Changing a minibinder's side chains against a pentapeptide repeat protein

A tyrosine stands at the center of one patch of this binding site, with three binder side chains gathered around it. It belongs to the target, a pentapeptide repeat-containing protein from Planktothricoides, which faces a 68-residue, three-helix minibinder. Every structure and effect described here comes from computer prediction, and none is measured.

Target sequence: MKKTILFMAVFLSLVWFTGRVYSQERPDVQRLLSTNKCPGCDLRGANLSRAKLAGADLRNANLSDSNLGGADLTNANLTKANLQGSYLGKVTLNRANLTEANLREVNLFEADLSSGNFTKANLSQSNLNRANLNGGIFTETDLRNSFLLEANLGQANLSSSNLCGAFLPNGRRSLQGCP

Starting binder: MKSEIEKIAKEYIERAKKAKSVTEVLFIMVIMFIELMKKTPDDEEPARNKLFKAFIRLVAEVEKEESE

Folding the sequences together gives this model.
Amino acid sequence: MKKTILFMAVFLSLVWFTGRVYSQERPDVQRLLSTNKCPGCDLRGANLSRAKLAGADLRNANLSDSNLGGADLTNANLTKANLQGSYLGKVTLNRANLTEANLREVNLFEADLSSGNFTKANLSQSNLNRANLNGGIFTETDLRNSFLLEANLGQANLSSSNLCGAFLPNGRRSLQGCP
Amino acid sequence: MKSEIEKIAKEYIERAKKAKSVTEVLFIMVIMFIELMKKTPDDEEPARNKLFKAFIRLVAEVEKEESE
Repeated sequence: MKKTILFMAVFLSLVWFTGRVYSQERPDVQRLLSTNKCPGCDLRGANLSRAKLAGADLRNANLSDSNLGGADLTNANLTKANLQGSYLGKVTLNRANLTEANLREVNLFEADLSSGNFTKANLSQSNLNRANLNGGIFTETDLRNSFLLEANLGQANLSSSNLCGAFLPNGRRSLQGCP
Repeated sequence: MKSEIEKIAKEYIERAKKAKSVTEVLFIMVIMFIELMKKTPDDEEPARNKLFKAFIRLVAEVEKEESE
């Protein structure tokens, strides 16, 4: 416990000295922004902050480590997309299709995921604190060790999801799906 | 922004020193993380994501210490 407390101080104070640089220089970013279609594209590390991508076709796109903060992805098709490690704070994913998407370690702080389809998606270790999951489909979704404090789970179906180790909206840790 | 994060971190470190279990430390860490996210402006997206990635690593170290 004392070692861990020291890690809290040192680790947090050092985080500001290393940074991820997001870029809009990738050729596929301009194609996506102009056509709203980029299936299978390489968008790794892209800066798509506040992008207007409602209804976008992003099936199988590689969006790992990208910035989609505040973007509008309402009704977007992100089936099998790779979003691992991306920033998605305050994104709108209302009614989006994220079936089989890789959302491991994504930051969805205060995001709107309402009525989205996350069937078989990987949301393990994701930040869903204060996110809206109302009406979402989480059939066979991996939510292990995710953070859901103050999240809205109304009408979401989480009965077949793996929530082992997740921090639930009330702060309790889930045992659902634990071995 | 750095000085505000350090101030918040110091406050939560003092709370964590009084914790009686790893579970209590983890809960304190999650509450601290939420406060840090709220204090980091919305348009500082790289900083917000770096805070989260650092937070995940810190949680893993805490859980590793429990299993030792």

The tyrosine is target Y87, flanked by binder E45, R48 and N49. Each trial alters the template, meaning the best design so far. Target residues are marked as such, and all others are the binder's.

1. Changing I to R at position 5 and A to D at position 16 likely disfavors complex formation strongly. In the template, these helix 1 residues lie against target W16 and target I5, respectively. The variant has no reliable pose, so its contacts are unknown. Placing charges against nonpolar side chains is a plausible cause.

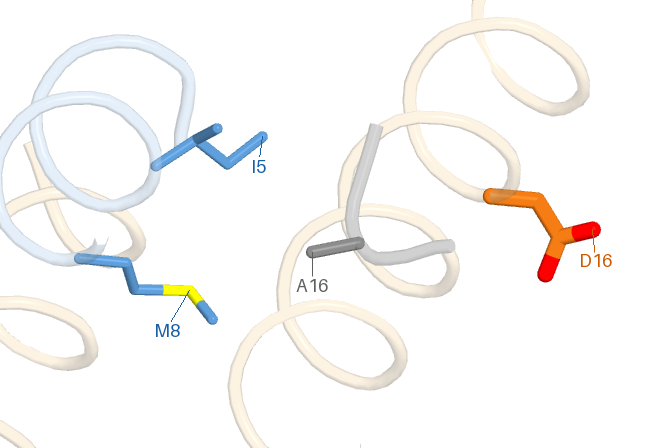
A to D at position 16 is overlaid on the template's pose near target I5 and M8, with the old side chain gray, the new one orange and target residues blue. Here and below, any dashes link polar atoms that lie close in one sampled model; only those that persist from model to model count as bonds in the text.

2. In our computational screen, I to L at position 34 with N to Q at position 49 is predicted to strengthen binding. On helix 2, L34 keeps the isoleucine's contacts with target N129 and L149 and adds target R130 and E150. Nearby, K38 gains a salt bridge to target E150. On helix 3, the longer Q49 still rests on target Y87 and hydrogen-bonds to the backbone of target G85, but now bonds to that of target S86 too. Either change could be responsible, and both enter the template.

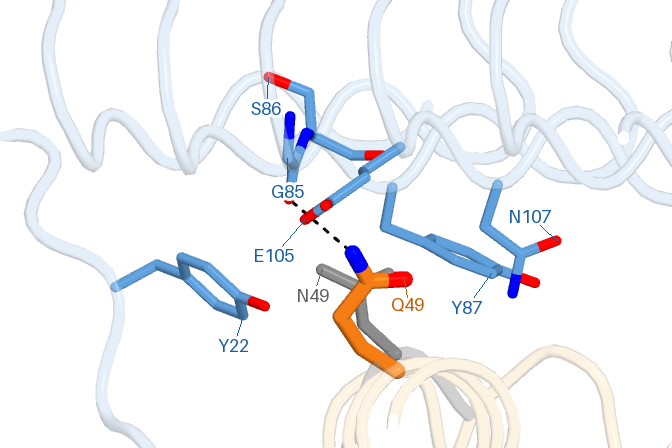
N to Q at position 49 is shown with target G85, S86 and Y87.

3. In this model, I to V at position 31 with L to F at position 34 appears to leave the binder much worse at binding the target. V31 loses a marginal contact with target L149. F34 keeps the leucine's partners and adds target F109, but the salt bridge from K38 to target E150 disappears. The ring may be too bulky here, although its effect is not isolated.

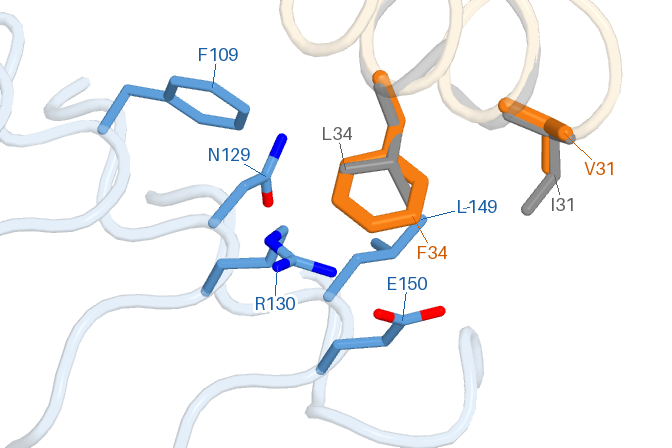
L to F at position 34 and I to V at position 31 are shown with target F109, R130, L149 and E150.

4. The sequence containing A to M at position 16 and M to Y at position 37 is predicted to bind far more loosely. Where alanine only grazes target I5, M16 lies against it and target M8. Y37 keeps the methionine's contact with target F109 and hydrogen-bonds to target N107, while F52 loses target V106. The mostly added contacts do not explain the drop.

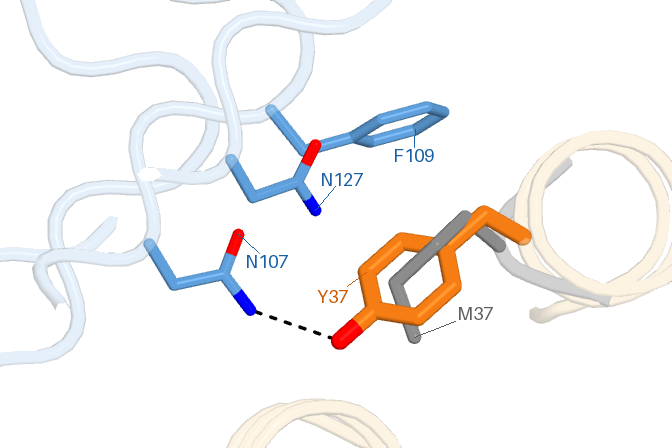
M to Y at position 37 is shown with target N107, F109 and N127.

5. Changing F to L at position 27 and A to S at position 54 likely leaves complex formation about the same. L27 on helix 2 covers target G171 as the phenylalanine does, suggesting that a ring is unnecessary. On helix 3, S54 trades contact with target F11 for a faint one with target V15. The template stays.

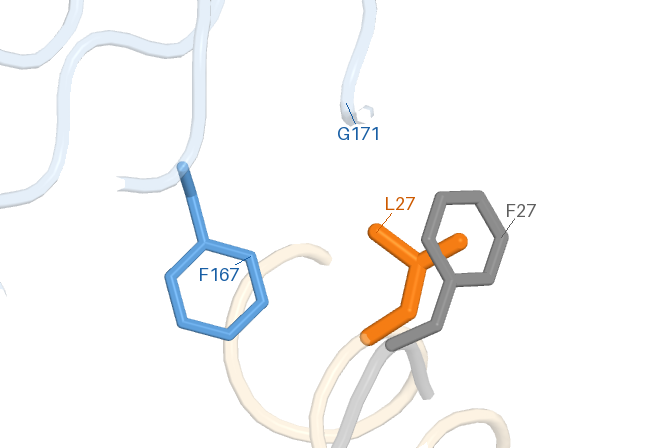
F to L at position 27 is shown with target F167 and G171.

6. Our screen predicts little difference in binding from L to E at position 26 with E to D at position 61. The leucine only brushes target F167 and R173, whereas E26 forms a salt bridge with that arginine. D61 gains contact with target F7. Elsewhere, E45 and R48 lose hydrogen bonds to target S49 and Y87, respectively, which may offset the gains.

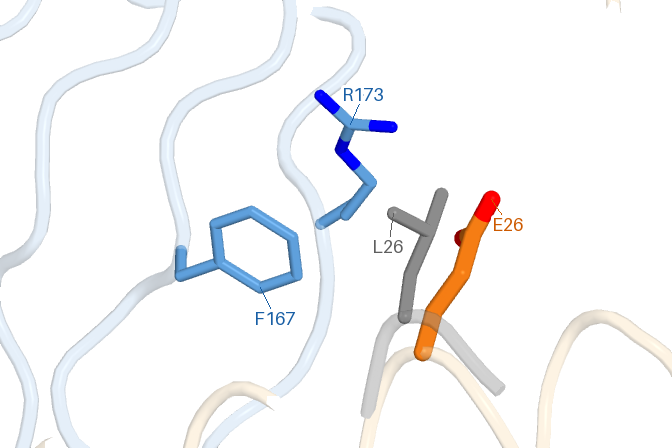
L to E at position 26 is shown with target F167 and R173.

7. In this model, D to N at position 42 with R to W at position 48 leaves the binder far worse at binding. In the template, loop residue D42 forms a salt bridge with target K90, while R48 hydrogen-bonds to target Y87 and touches target F109. The variant cannot be placed with confidence. Neutralizing the aspartate or crowding the site with a rigid indole could each be the cause.

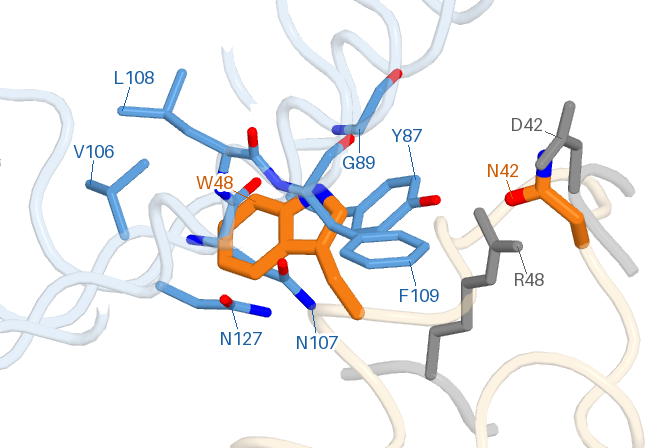
R to W at position 48 and D to N at position 42 are overlaid on the template's pose near target Y87, N107 and F109.

8. The sequence containing A to I at position 47 and F to Y at position 52 is expected to bind much more loosely. Neither residue at position 47 holds a lasting target contact. F52, on helix 3, nestles among target E105, V106, N107, S126, N127 and F147. Y52 adds hydrogen bonds to the backbone of target Q125 and N127 but loses target S126 and F147. Accommodating the hydroxyl may shift a well-seated ring, though I47 could also contribute.

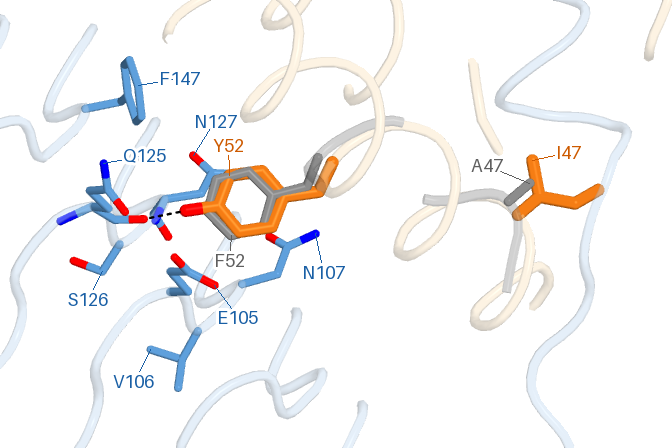
F to Y at position 52 and A to I at position 47 are shown with target E105, Q125, S126, N127 and F147.

9. Changing F to R at position 27 and P to E at position 46 likely favors complex formation. R27 only skims target G171 and R172, giving up the phenylalanine's firmer contact with the glycine. Near the start of helix 3, E46 settles against target R20 and Y22, which the proline hardly reaches. Glutamate's length and charge may suit this arginine-bearing loop, although no salt bridge appears and neither change is tested alone. Both join the template.

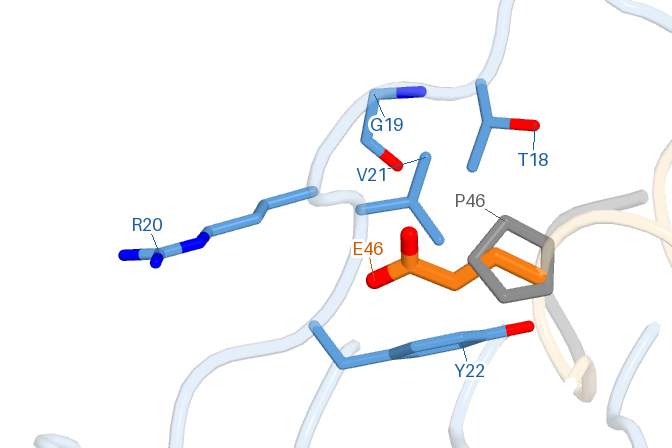
P to E at position 46 is shown with target R20, V21 and Y22.

10. In our screen, T to E at position 23 with A to R at position 60 is predicted to leave binding essentially unchanged. Neither original residue engages the target steadily. E23 pairs with target R173, while R60 forms a salt bridge with target E105 and a hydrogen bond with target Q125. However, R60 also approaches positively charged target R104, and K53 loses its salt bridge to target D65, so the effects may cancel.

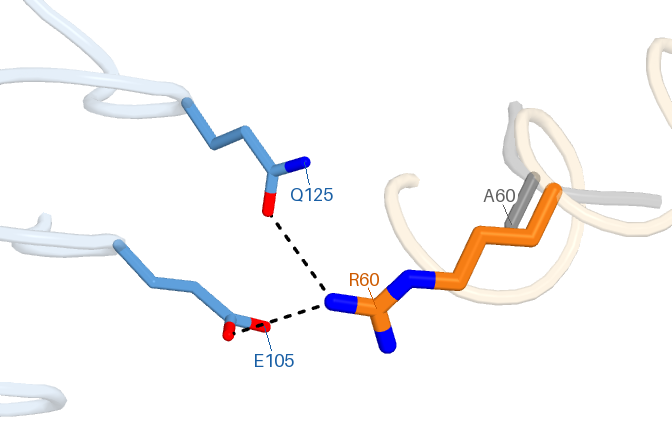
A to R at position 60 is shown with target E105 and Q125.

11. In this model, I to L at position 31 with R to K at position 48 appears to make the binder no better or worse at binding. Position 31 stays at the fringe of target L149. K48 still lies on target Y87 but loses the hydrogen bond to it and the contact with target F109, suggesting that both are dispensable.

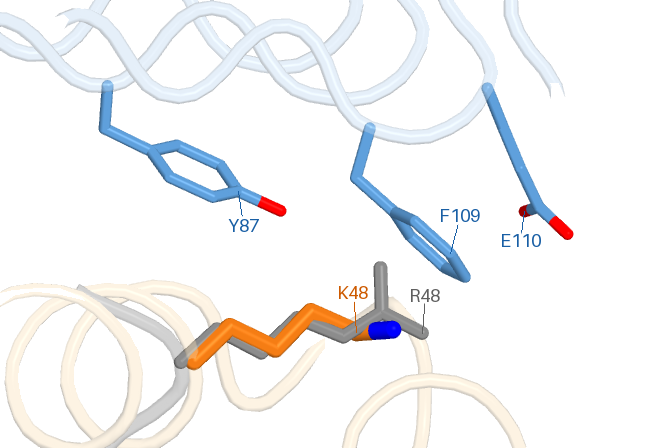
R to K at position 48 is shown with target Y87, F109 and E110.

12. The sequence containing Y to K at position 12 and L to P at position 58 is predicted to bind far more loosely. In the template, Y12 on helix 1 grazes target M8, and L58 sits against target F7 and M8. No dependable pose emerges for the variant. Proline lacks the backbone NH that helical hydrogen bonding needs, so distortion of helix 3 is a reasonable suspicion.

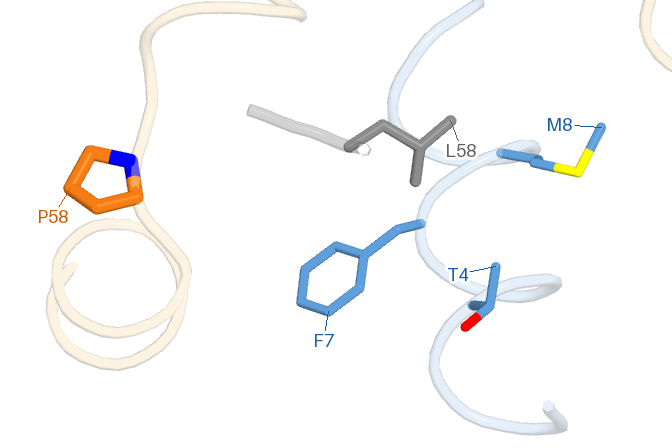
L to P at position 58 is overlaid on the template's pose near target T4, F7 and M8.

13. Combining R to K at position 48 with A to R at position 60 likely has little effect on complex formation. K48 again keeps only its packing on target Y87. R60 again reaches target E105 and Q125 at the price of approaching target R104. Both changes seem tolerated, and the template stays.

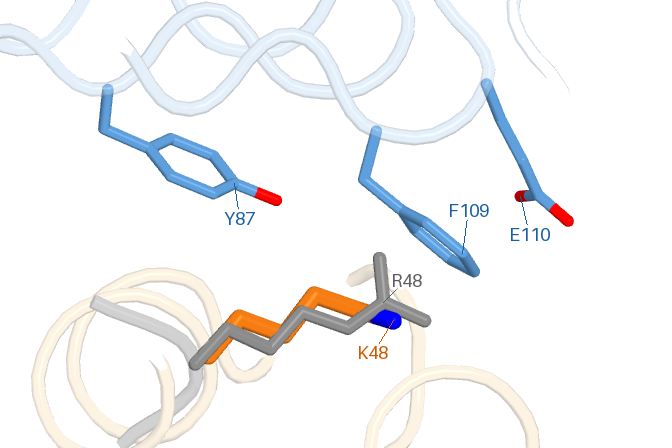
R to K at position 48 is shown with target Y87, F109 and E110.

14. Our screen predicts about the same binding for M to A at position 29 with A to R at position 60. Shortening this helix 2 methionine nearly removes its contact with target M8, and V25 loses target M1. R60 repeats its earlier contacts. Since it brings no gain with other partners either, it is probably not masking a large cost from A29.

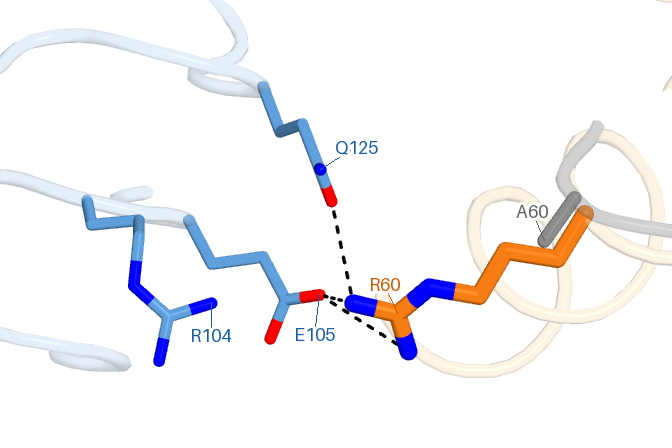
A to R at position 60 is shown with target R104, E105 and Q125.

15. In this model, E to K at position 6 with E to L at position 65 leaves the binder about equally good at binding. Position 6 has no persistent target contact either way. At the end of helix 3, L65 gives up the glutamate's hydrogen bonds to target T4 and the backbone of target M1. Water may readily replace these bonds near the chain ends.

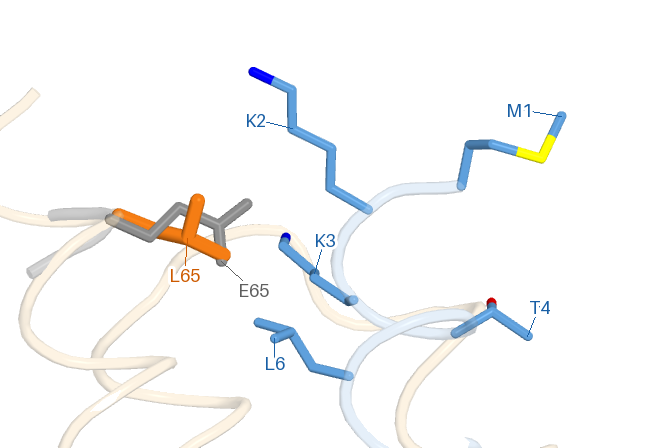
E to L at position 65 is shown with target M1, K2 and T4.

16. The sequence containing E to N at position 45 and E to Y at position 46 is expected to bind much more loosely. In the template, E45 hydrogen-bonds to target S49 and N67 and touches target Y87, while E46 meets target R20 and Y22. The variant's pose is too uncertain to read. Asparagine may be too short or tyrosine too bulky, and the pair also removes two negative charges.

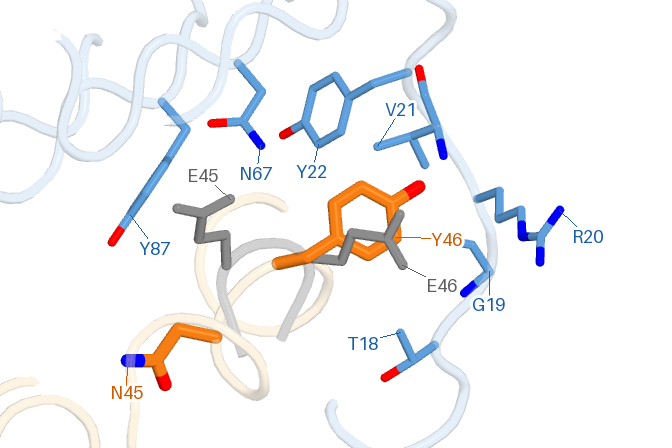
E to Y at position 46 and E to N at position 45 are overlaid on the template's pose near target R20, Y22, N67 and Y87.

The best design is the template from trial 9, carrying R27, L34, E46 and Q49. It has a confidently modelled interface and is predicted to bind far better than the starting binder.

Final binder: MKSEIEKIAKEYIERAKKAKSVTEVLRIMVIMFLELMKKTPDDEEEARQKLFKAFIRLVAEVEKEESE

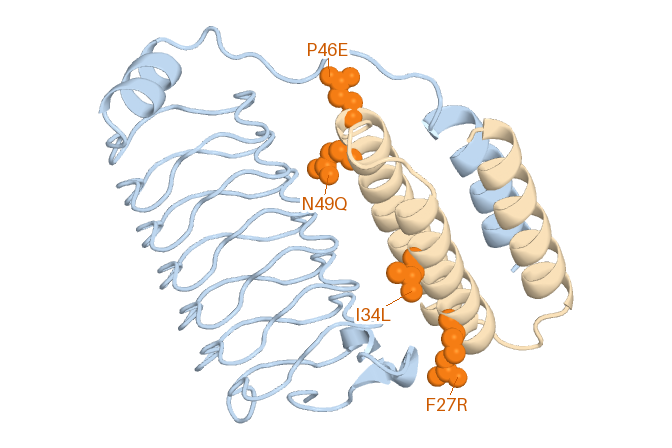
The final complex has the target in pale blue, the binder in pale orange and the changed side chains as orange spheres.

The predictions favor a binder that combines nonpolar packing with well-placed polar groups, though paired changes make each assignment tentative. Nonpolar I5, A16 and L58 suit the target's greasy N-terminal segment. Against the target's repeats, the favored residues are leucine at 34, methionine at 37 and phenylalanine at 52. Around target Y87, they are glutamate at 45, glutamine at 49 and a flexible, positive side chain at 48. Flanking that patch, aspartate at 42 pairs with target K90, and glutamate at 46 meets target R20 and Y22.

Positions 27 and 31 tolerate some variety, and extra salt bridges from 23, 26 or 60 bring no predicted gain. The predictions argue against charges on the nonpolar face of helix 1, proline within helix 3, new or larger rings at 34, 37, 46, 48 and 52, and removing the acidic groups at 42, 45 and 46.